Side-chain swaps in a nanobody against bacterial NAD(P)H-hydrate epimerase

An arginine on a loop is the most distinctive residue of the site considered here, on the bacterial enzyme NAD(P)H-hydrate epimerase. Such a residue can offer a binder a positive charge, a long side chain to lie against, and backbone groups free for hydrogen bonding.

The target sequence is: MTKPISEWRGEIPALTTTQMREVDRAMMDDLGITLMQMMENAGRHLATLAREKLGGNVESKRIVVLAGRGNNGGGGLVAARRLASWGADVCVVLAASPNEYQNVPAHQLAILQRMGVVISQSTVIPPADLILDCLIGYGLRGAPQGVTADLIRQANESGTLIIALDTPSGLDTTTGDIFDPCIRADATLTLALLKVGLLTDAARAVAGELYVADIGVPAQVYTALDIDVPNLFAEHEIVHIQS

The starting nanobody, 126 residues long, is: EVQLVESGGGLVQPGGSLRLSCAASGRSLSTVDLAWYRQAPGKGRELVAGINYNGGTQYADSVKGRFTISRDNAKNTLYLQMNSLRPEDTAVYYCAAWVVYLGSDGYLYLDATPYWGQGTLVTVSS

Predicted complex (target, then binder):
């Protein structure tokens, strides 16, 4: 059975923050592709990458998902659901009280509760074979603080393999600035296309191996932005970006 | 609970200039991402220019070199300076703001759905 991941060595465009917001708007407003649909793809592909990094079988593997309250956390909660369904021993560590999770992330959290997946509000990360960093995506405005900062520091000190969803938490995807603390990931699965803030030398150092996930953005959305995107997902929905 | 009000639209001849303003109330714009969009008759809404919270700017190819986005955080106002106007710039222009919410962890969370203004009409015609 072949790996579900393509290798890419060619040129690939990167999105500015403004362009990524327009992609989101066009998906939802012009095409009617919902946040829930995009989030399911993001989480499914994160779960797939996690499984590959654990040798292709997650049964009895201990996986900790660090889930913030925003949409990056929601994607992590989708991954937690998928991994639990595949037989992994999943623990979700919330960065905020459950009642602070709203809208789509709240929906995802409720599913995990009904499934009986372990959900922790502890500020201590339990031992794991893999940590999924789903704390903060493109919404970072300043250095992480409080519980989120504590979880980042613990993850970095754990010696455990870390995969970041979309971006390492603590990286500003607009500027490429690295705040203190910031996740030092072994791999990062970014969504749709690369972001310009991931491409600085400092950002590349904390992102680890860089992967792009297909979240279902049709080529016409990029064409409207005058962006010529190669056919990245012709064979697989996850693409490893070679340096 | 952000309200955005555009102004400065009007009729202008090709080659002319206009400056659009978007005044915000209900929240400070100092920590948000902002953009101008436009919608020509019978067409969809399209991105014109964006400015992020740290001042970085982005422009549609069709307006690069002619339009300038800026903001004045003290006046809580977003601007679009439009020079060398062309008939194809005729549209209703909208401002958009992506508002952040402060979590209990001290981290700001960005709402994926922007607030929109009501629009201001720009007509470029001789």
């Amino acid at each position: 059975m072949t790996k579900p991941i393509s290798e890419w060595r060619g040129e690939i465009p990167a999105l500015t923050t403004t362009q990524m917001r327009e992609v989101d708007r066009a998906m939802m407003d012009d095409l009617g592709i919902t946040l829930m649909q995009m989030m399911e793809n993001a989480g499914r592909h994160l779960a797939t990458l996690a499984r590959e990094k654990l040798g292709g079988n997650v049964e009895s593997k201990r996986i900790v998902v660090l889930a913030g309250r925003g949409n990056n956390g929601g994607g992590g909660l989708v991954a937690a659901r998928r991994l639990a369904s595949w037989g992994a021993d999943v623990c979700v560590v919330l960065a905020a009280s459950p009642n602070e999770y709203q809208n789509v992330p709240a929906h995802q959290l409720a599913i995990l509760q009904r499934m009986g997946v372990v959900i922790s509000q502890s500020t201590v990360i339990p031992p794991a074979d893999l940590i999924l960093d789903c704390l903060i995506g493109y919404g970072l405005r300043g250095a992480p603080q409080g519980v989120t900062a504590d979880l980042i520091r613990q993850a970095n000190e754990s010696g455990t393999l870390i995969i970041a969803l979309d971006t390492p938490s603590g990286l500003d995807t607009t500027t490429g600035d690295i705040f203190d603390p910031c996740i030092r990931a072994d791999a990062t699965l970014t969504l749709a296309l690369l972001k310009v803030g991931l491409l600085t030398d400092a950002a590349r150092a904390v992102a680890g191996e860089l992967y792009v996930a297909d979240i279902g953005v049709p080529a016409q959305v990029y064409t409207a932005l005058d962006i010529d995107v190669p056919n990245l997902f012709a064979e697989h929905e996850i693409v490893h970006i070679q340096s | 609970e952000v309200q955005l009000v555009e102004s400065g639209g009007g009729l202008v001849q090709p080659g002319g200039s206009l400056r659009l303003s978007c005044a915000a109330s209900g929240r400070s714009l100092s920590t948000v991402d902002l953009a101008w969009y436009r919608q020509a008759p019978g067409k969809g809404r399209e991105l014109v220019a964006g400015i992020n919270y740290n001042g970085g700017t982005q422009y549609a190819d069709s307006v690069k070199g002619r339009f300038t986005i800026s903001r004045d955080n003290a006046k809580n106002t977003l601007y679009l300076q439009m020079n060398s106007l062309r008939p194809e710039d005729t549209a209703v222009y909208y401002c958009a703001a992506w508002v952040v919410y402060l979590g209990s962890d001290g981290y700001l969370y960005l709402d994926a759905t922007p607030y929109w203004g009501q629009g201001t009409l720009v007509t470029v015609s001789s």

All structures and binding outcomes here are computed predictions, and none comes from an assay. Residues are numbered sequentially along each chain, not by an antibody scheme. Each candidate is made from the working design, meaning the best so far, and compared with it. At first this is the starting nanobody, which cannot be placed on the target with confidence.

1. G106S gives a side chain to a glycine in the binder's CDR3 loop, whose contacts are unknown. Is it predicted to be deleterious to binding? Yes, it is deleterious, and Gly106 stays. The candidate has no reliable placement either. Glycine permits backbone turns that serine resists, which may matter here.

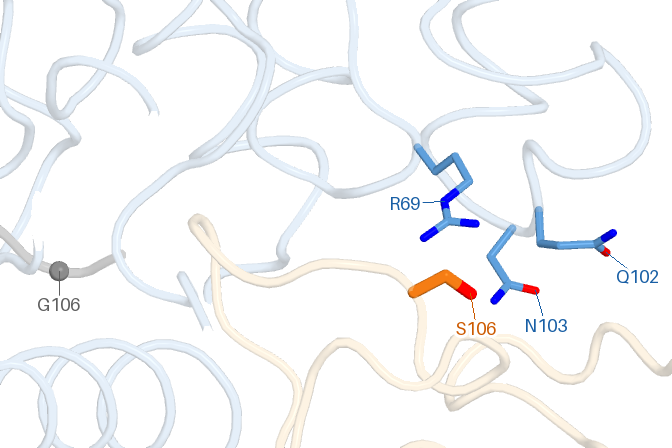
G106S is shown near target Arg69, Gln102 and Asn103, with the old binder laid onto the new pose, the old residue gray, the new side chain orange and target residues blue. Dashes in these pictures mark polar contacts in a single prediction; the text goes by what most predictions agree on, which may be fewer bonds.

2. Y53D/Y109D turns two binder tyrosines, in CDR2 and CDR3, into aspartates. Neither ring has a known partner. Does the pair improve modelled binding, or is it a liability? Neither; it is about neutral and is not kept. The pose remains uncertain, and the tie could hide opposing effects.

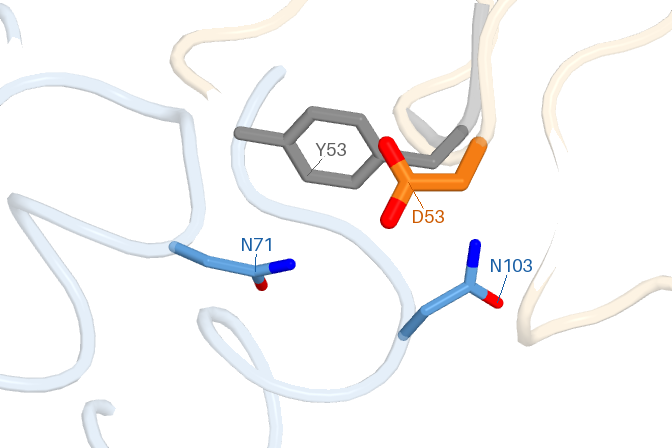
Y53D appears near target Asn71 and Asn103, with the old binder laid onto the new pose.

3. D105L replaces a CDR3 aspartate, whose contacts are undefined, with hydrophobic leucine. Is this candidate predicted to bind more strongly? No, it appears to bind more weakly and is dropped. No trustworthy interface emerges. Since the two side chains have similar shapes, the lost carboxylate is a possible cause.

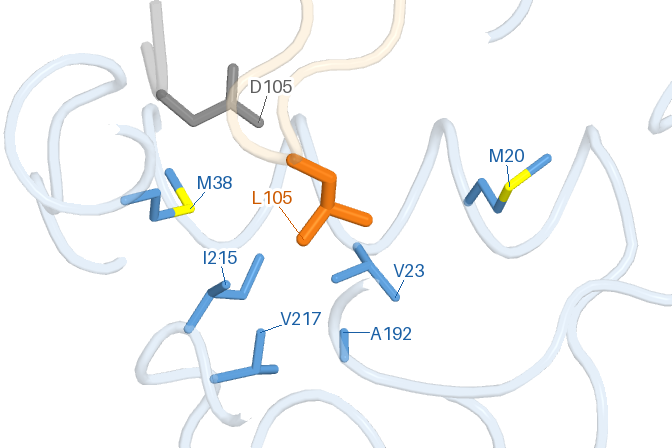
D105L appears among target Met20, Val23, Met38 and Ile215, with the old binder laid onto the new pose.

4. Y107R puts a positive charge in place of a CDR3 ring with no established partner. Can this candidate out-bind the working design in the prediction? No, it falls short, and Tyr107 stays. With both poses in doubt, contacts cannot explain why.

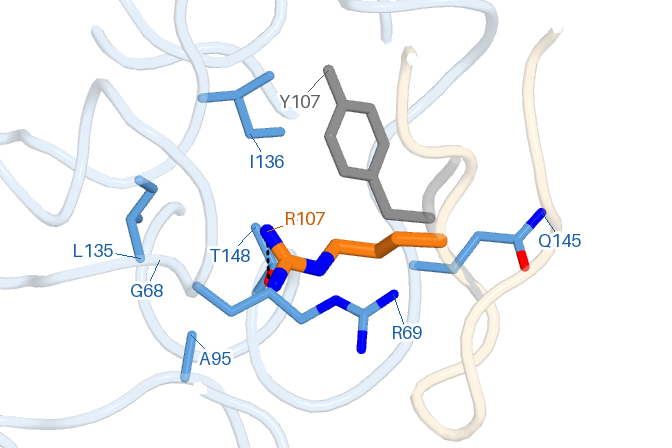
Y107R is shown with target Arg69, Ile136, Gln145 and Thr148.

5. D105G removes the side chain of the binder's still unplaced Asp105. Would the candidate be expected to bind more weakly than the working design, or more strongly? More weakly, most likely, so it is set aside. Its pose is unresolved. Glycine adds no bulk, so crowding alone seems unlikely to explain the losses with both leucine and glycine.

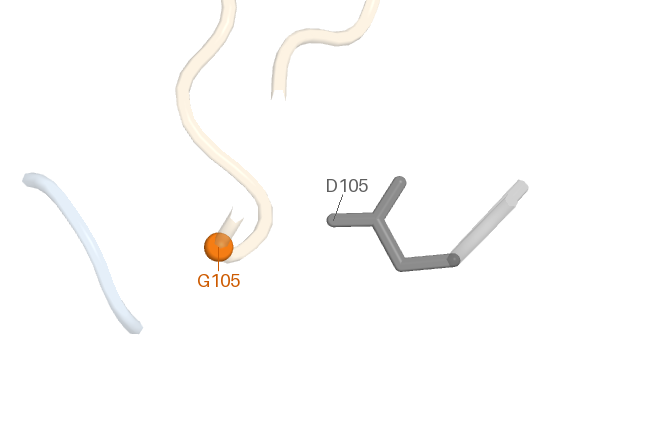
D105G is shown with the old binder laid onto the new pose and no target residue close enough to draw.

6. S104G strips the side chain from the neighbouring CDR3 serine, whose partners are also unknown. Is it deleterious to computed binding? Yes, and Ser104 is retained. No dependable pose results, so a lost hydrogen bond or a looser loop is only a guess.

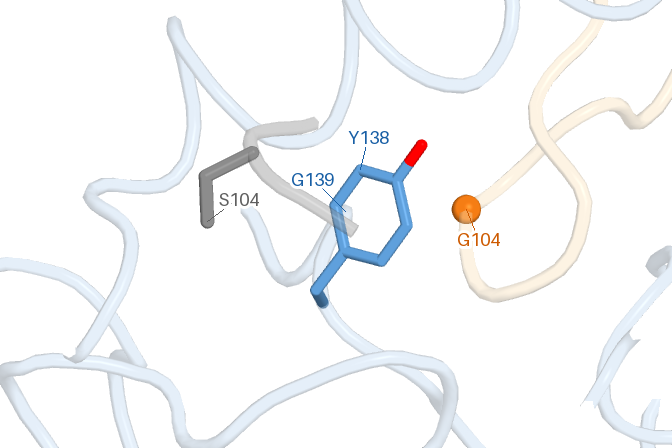
S104G appears near target Tyr138 and Gly139, with the old binder laid onto the new pose.

7. D105S/Y107G shrinks two CDR3 residues that have no assigned contacts. Does it improve predicted binding, or is it a liability? It is a liability, and the working design stands. The binder again finds no clear position, and the loss cannot be pinned on either swap.

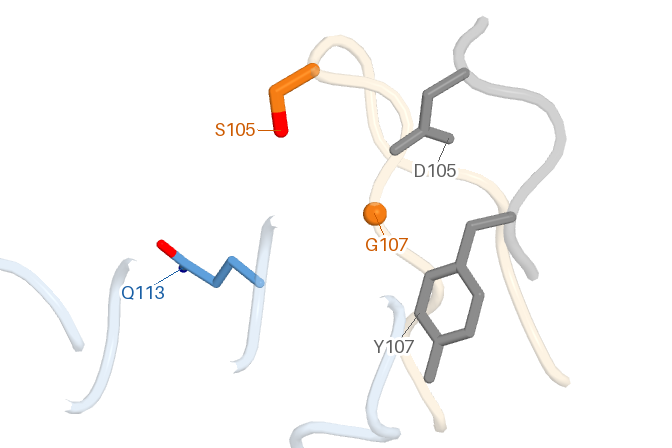
D105S/Y107G appears with target Gln113, with the old binder laid onto the new pose.

8. I51T makes a CDR2 isoleucine, with no known target contact, smaller and more polar. Is this candidate predicted to bind more strongly? No, it appears weaker and is discarded. Its placement is uncertain too. This position often faces a nanobody's core, so threonine might support the loop less well.

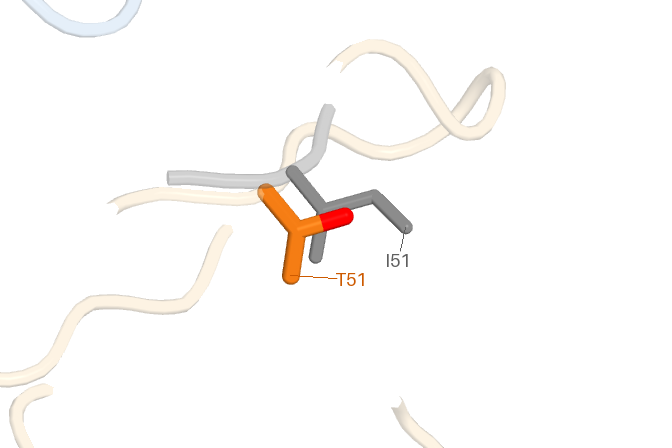
I51T is shown with no target residue near enough to draw.

9. D33E/Q58L lengthens an acid in CDR1 and exchanges a CDR2 amide for leucine. What the old residues touch is unsettled. Can the candidate out-bind the working design in the model? No, it falls short, and neither swap is kept. There is no credible pose from which to separate their effects.

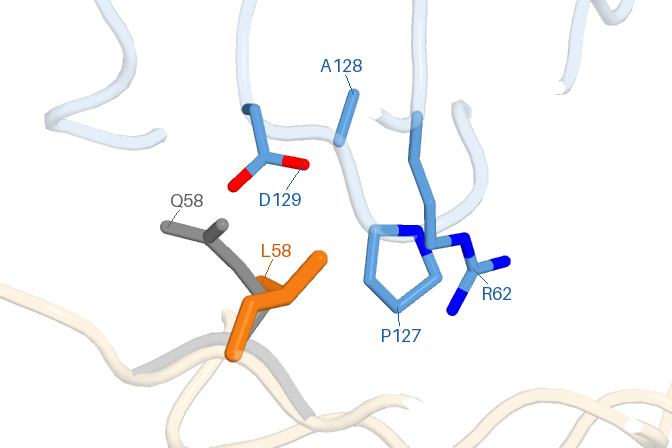
Q58L appears near target Arg62, Pro127, Ala128 and Asp129, with the old binder laid onto the new pose.

10. Y53S trades the binder's Tyr53, still without defined contacts, for a small hydroxyl side chain. Would modelled binding be weaker or stronger? Weaker, most likely, so the tyrosine stays. The pose is again doubtful. The ring may be useful, although the tie in candidate 2, which also lacks it, argues against calling it essential.

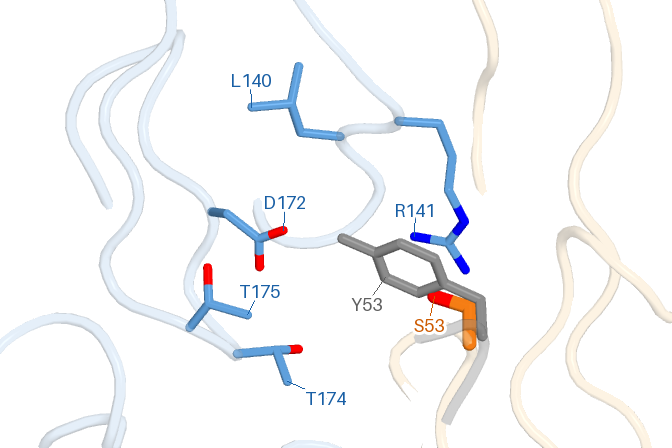
Y53S is shown with target Leu140, Arg141, Asp172, Thr174 and Thr175.

11. D105T places a branched, uncharged polar residue at the binder's Asp105, whose surroundings remain undefined. Is it predicted to be deleterious? Yes, and it is dropped. No firm pose explains this, but a hydroxyl seems a poor substitute for the carboxylate.

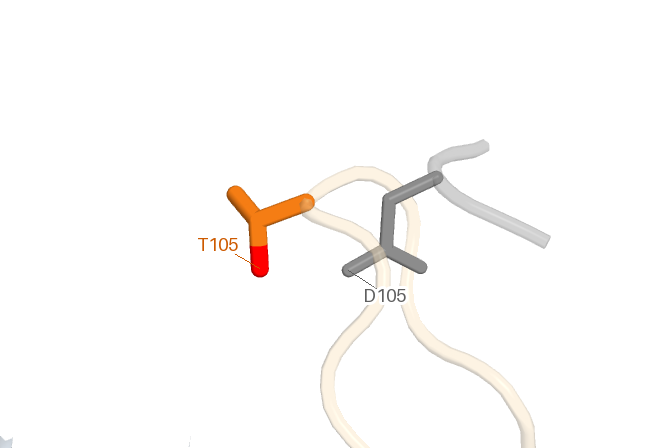
D105T is shown with the old binder laid onto the new pose and no target residue within drawing range.

12. N52T places a branched, uncharged polar residue at a CDR2 asparagine with no known partners. Does it improve predicted binding, or is it a liability? It improves binding, and this candidate becomes the working design. The binder now has a credible pose, with Thr52 resting against target Thr17 and Thr174. Its methyl group may suit these small, partly nonpolar neighbours better than an amide does, and its branching may steady CDR2.

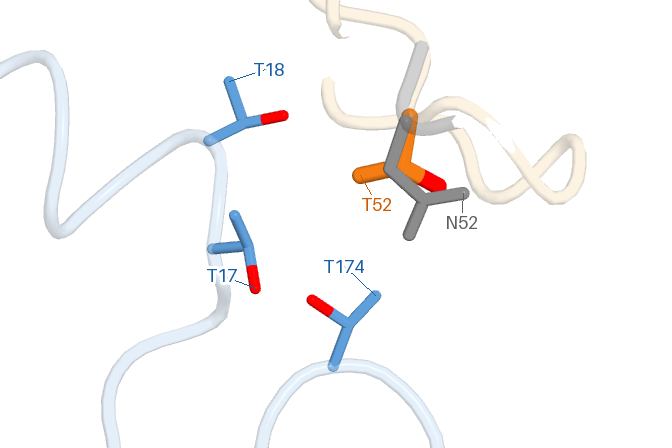
N52T is shown with target Thr17, Thr18 and Thr174.

13. D105W puts a large indole at the binder's Asp105, which in the working design hydrogen-bonds to target Thr148. Is this candidate predicted to bind more strongly? No, it appears to bind far more weakly, and Asp105 stays. The binder can no longer be placed reliably. Leucine, glycine, threonine and serine (in a double swap) also fare worse here, albeit before N52T. The common thread is plausibly the loss of a compact, charged hydrogen-bond acceptor, with tryptophan's bulk perhaps adding to the cost.

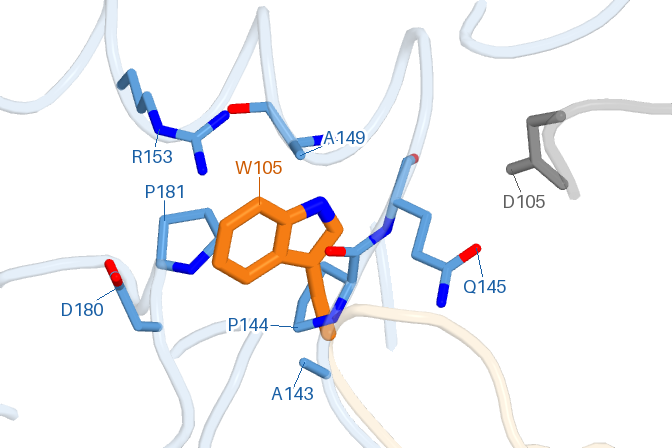
D105W appears near target Ala143, Pro144, Gln145 and Arg153, with the variant laid onto the earlier design's pose.

14. Y107G/A112D changes two CDR3 residues. The binder's Tyr107 lies against target Ile136, Leu140, Ala143 and Pro144 and hydrogen-bonds to the backbone of target Arg141, while its Ala112 only grazes target Asn71. Can the candidate out-bind the working design in the prediction? Yes, it can, and both swaps are carried forward with N52T. Gly107 just brushes target Gln145, and Asp112 hydrogen-bonds to Asn71. The pose shifts, and the binder's Tyr109 loses its contact with target Arg69. The new bond or a more pliable loop may outweigh the lost ring, but neither swap is tested alone, and Y107G is also part of the weaker candidate 7.

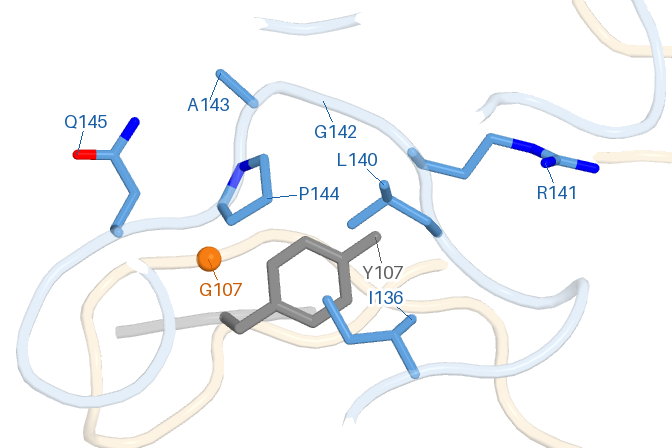
Y107G is shown with target Ile136 and the stretch from Leu140 to Gln145.

15. Y101E substitutes an acid for a CDR3 tyrosine that leans on target Arg69. Would the candidate be expected to bind more weakly than the working design, or more strongly? Far more strongly, most likely, and it becomes the working design. Glu101 makes no lasting contact with the target, so a salt bridge to Arg69 cannot be claimed, and its contacts do not explain the gain. The pose shifts again, suggesting that the swap lets the rest of the binder settle more favorably.

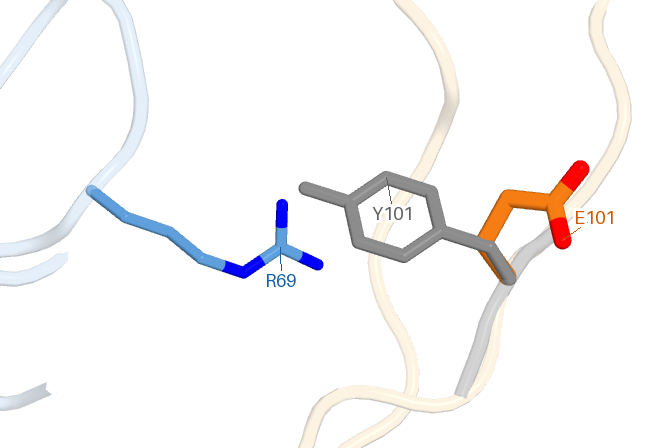
Y101E is shown with target Arg69.

The best design overall carries N52T/Y101E/Y107G/A112D. It is predicted to bind far better than the start, and its interface is modelled with confidence.

Its sequence is: EVQLVESGGGLVQPGGSLRLSCAASGRSLSTVDLAWYRQAPGKGRELVAGITYNGGTQYADSVKGRFTISRDNAKNTLYLQMNSLRPEDTAVYYCAAWVVELGSDGGLYLDDTPYWGQGTLVTVSS

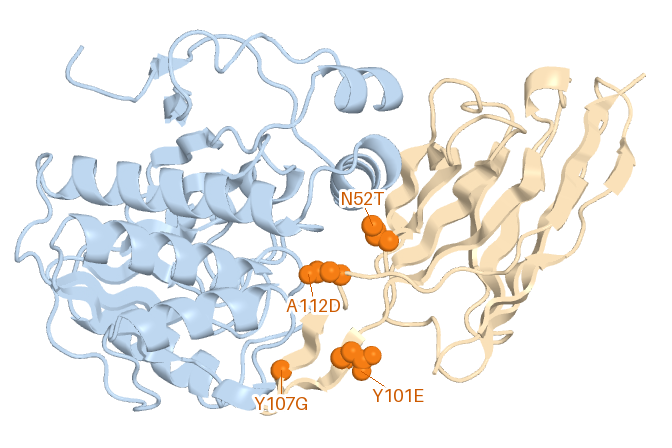
The whole final complex is shown with the target pale blue, the binder pale orange and the side chains that differ from the start as orange spheres.

The predictions favor a binder that surrounds target Arg141. A short acid at binder position 33 forms salt bridges with both Arg141 and target Arg21, while the binder's Tyr53, Val100, Leu108 and Leu110 supply aromatic or aliphatic surface along Arg141. Leu108 and Leu110 also pair backbone to backbone with target Arg141 and Gly139, respectively, and the ring of Tyr109 between them covers target Ile136 and Leu140.

Elsewhere in CDR3, the models favor short polar side chains: Ser104 bonds to target Glu100, Asp112 to target Asn71, and Asp105 to target Thr148, with a backbone bond to target Gly146 as well. In CDR2, compact Thr52 meets target Thr174, Tyr53 bonds to target Asp172, and Gln58 bonds to target Thr16. The target's helical stretch takes larger side chains, with binder Leu47 and Tyr37 against Glu22, Trp98 against Arg21, and Trp116 against Arg25.

The predictions prefer glutamate to tyrosine at binder position 101, and support Gly107 only in company with Asp112. They argue most consistently against replacing Asp105, especially with tryptophan. With less structural support, they also disfavor I51T, Y53S, S104G, G106S, Y107R and the pair D33E/Q58L.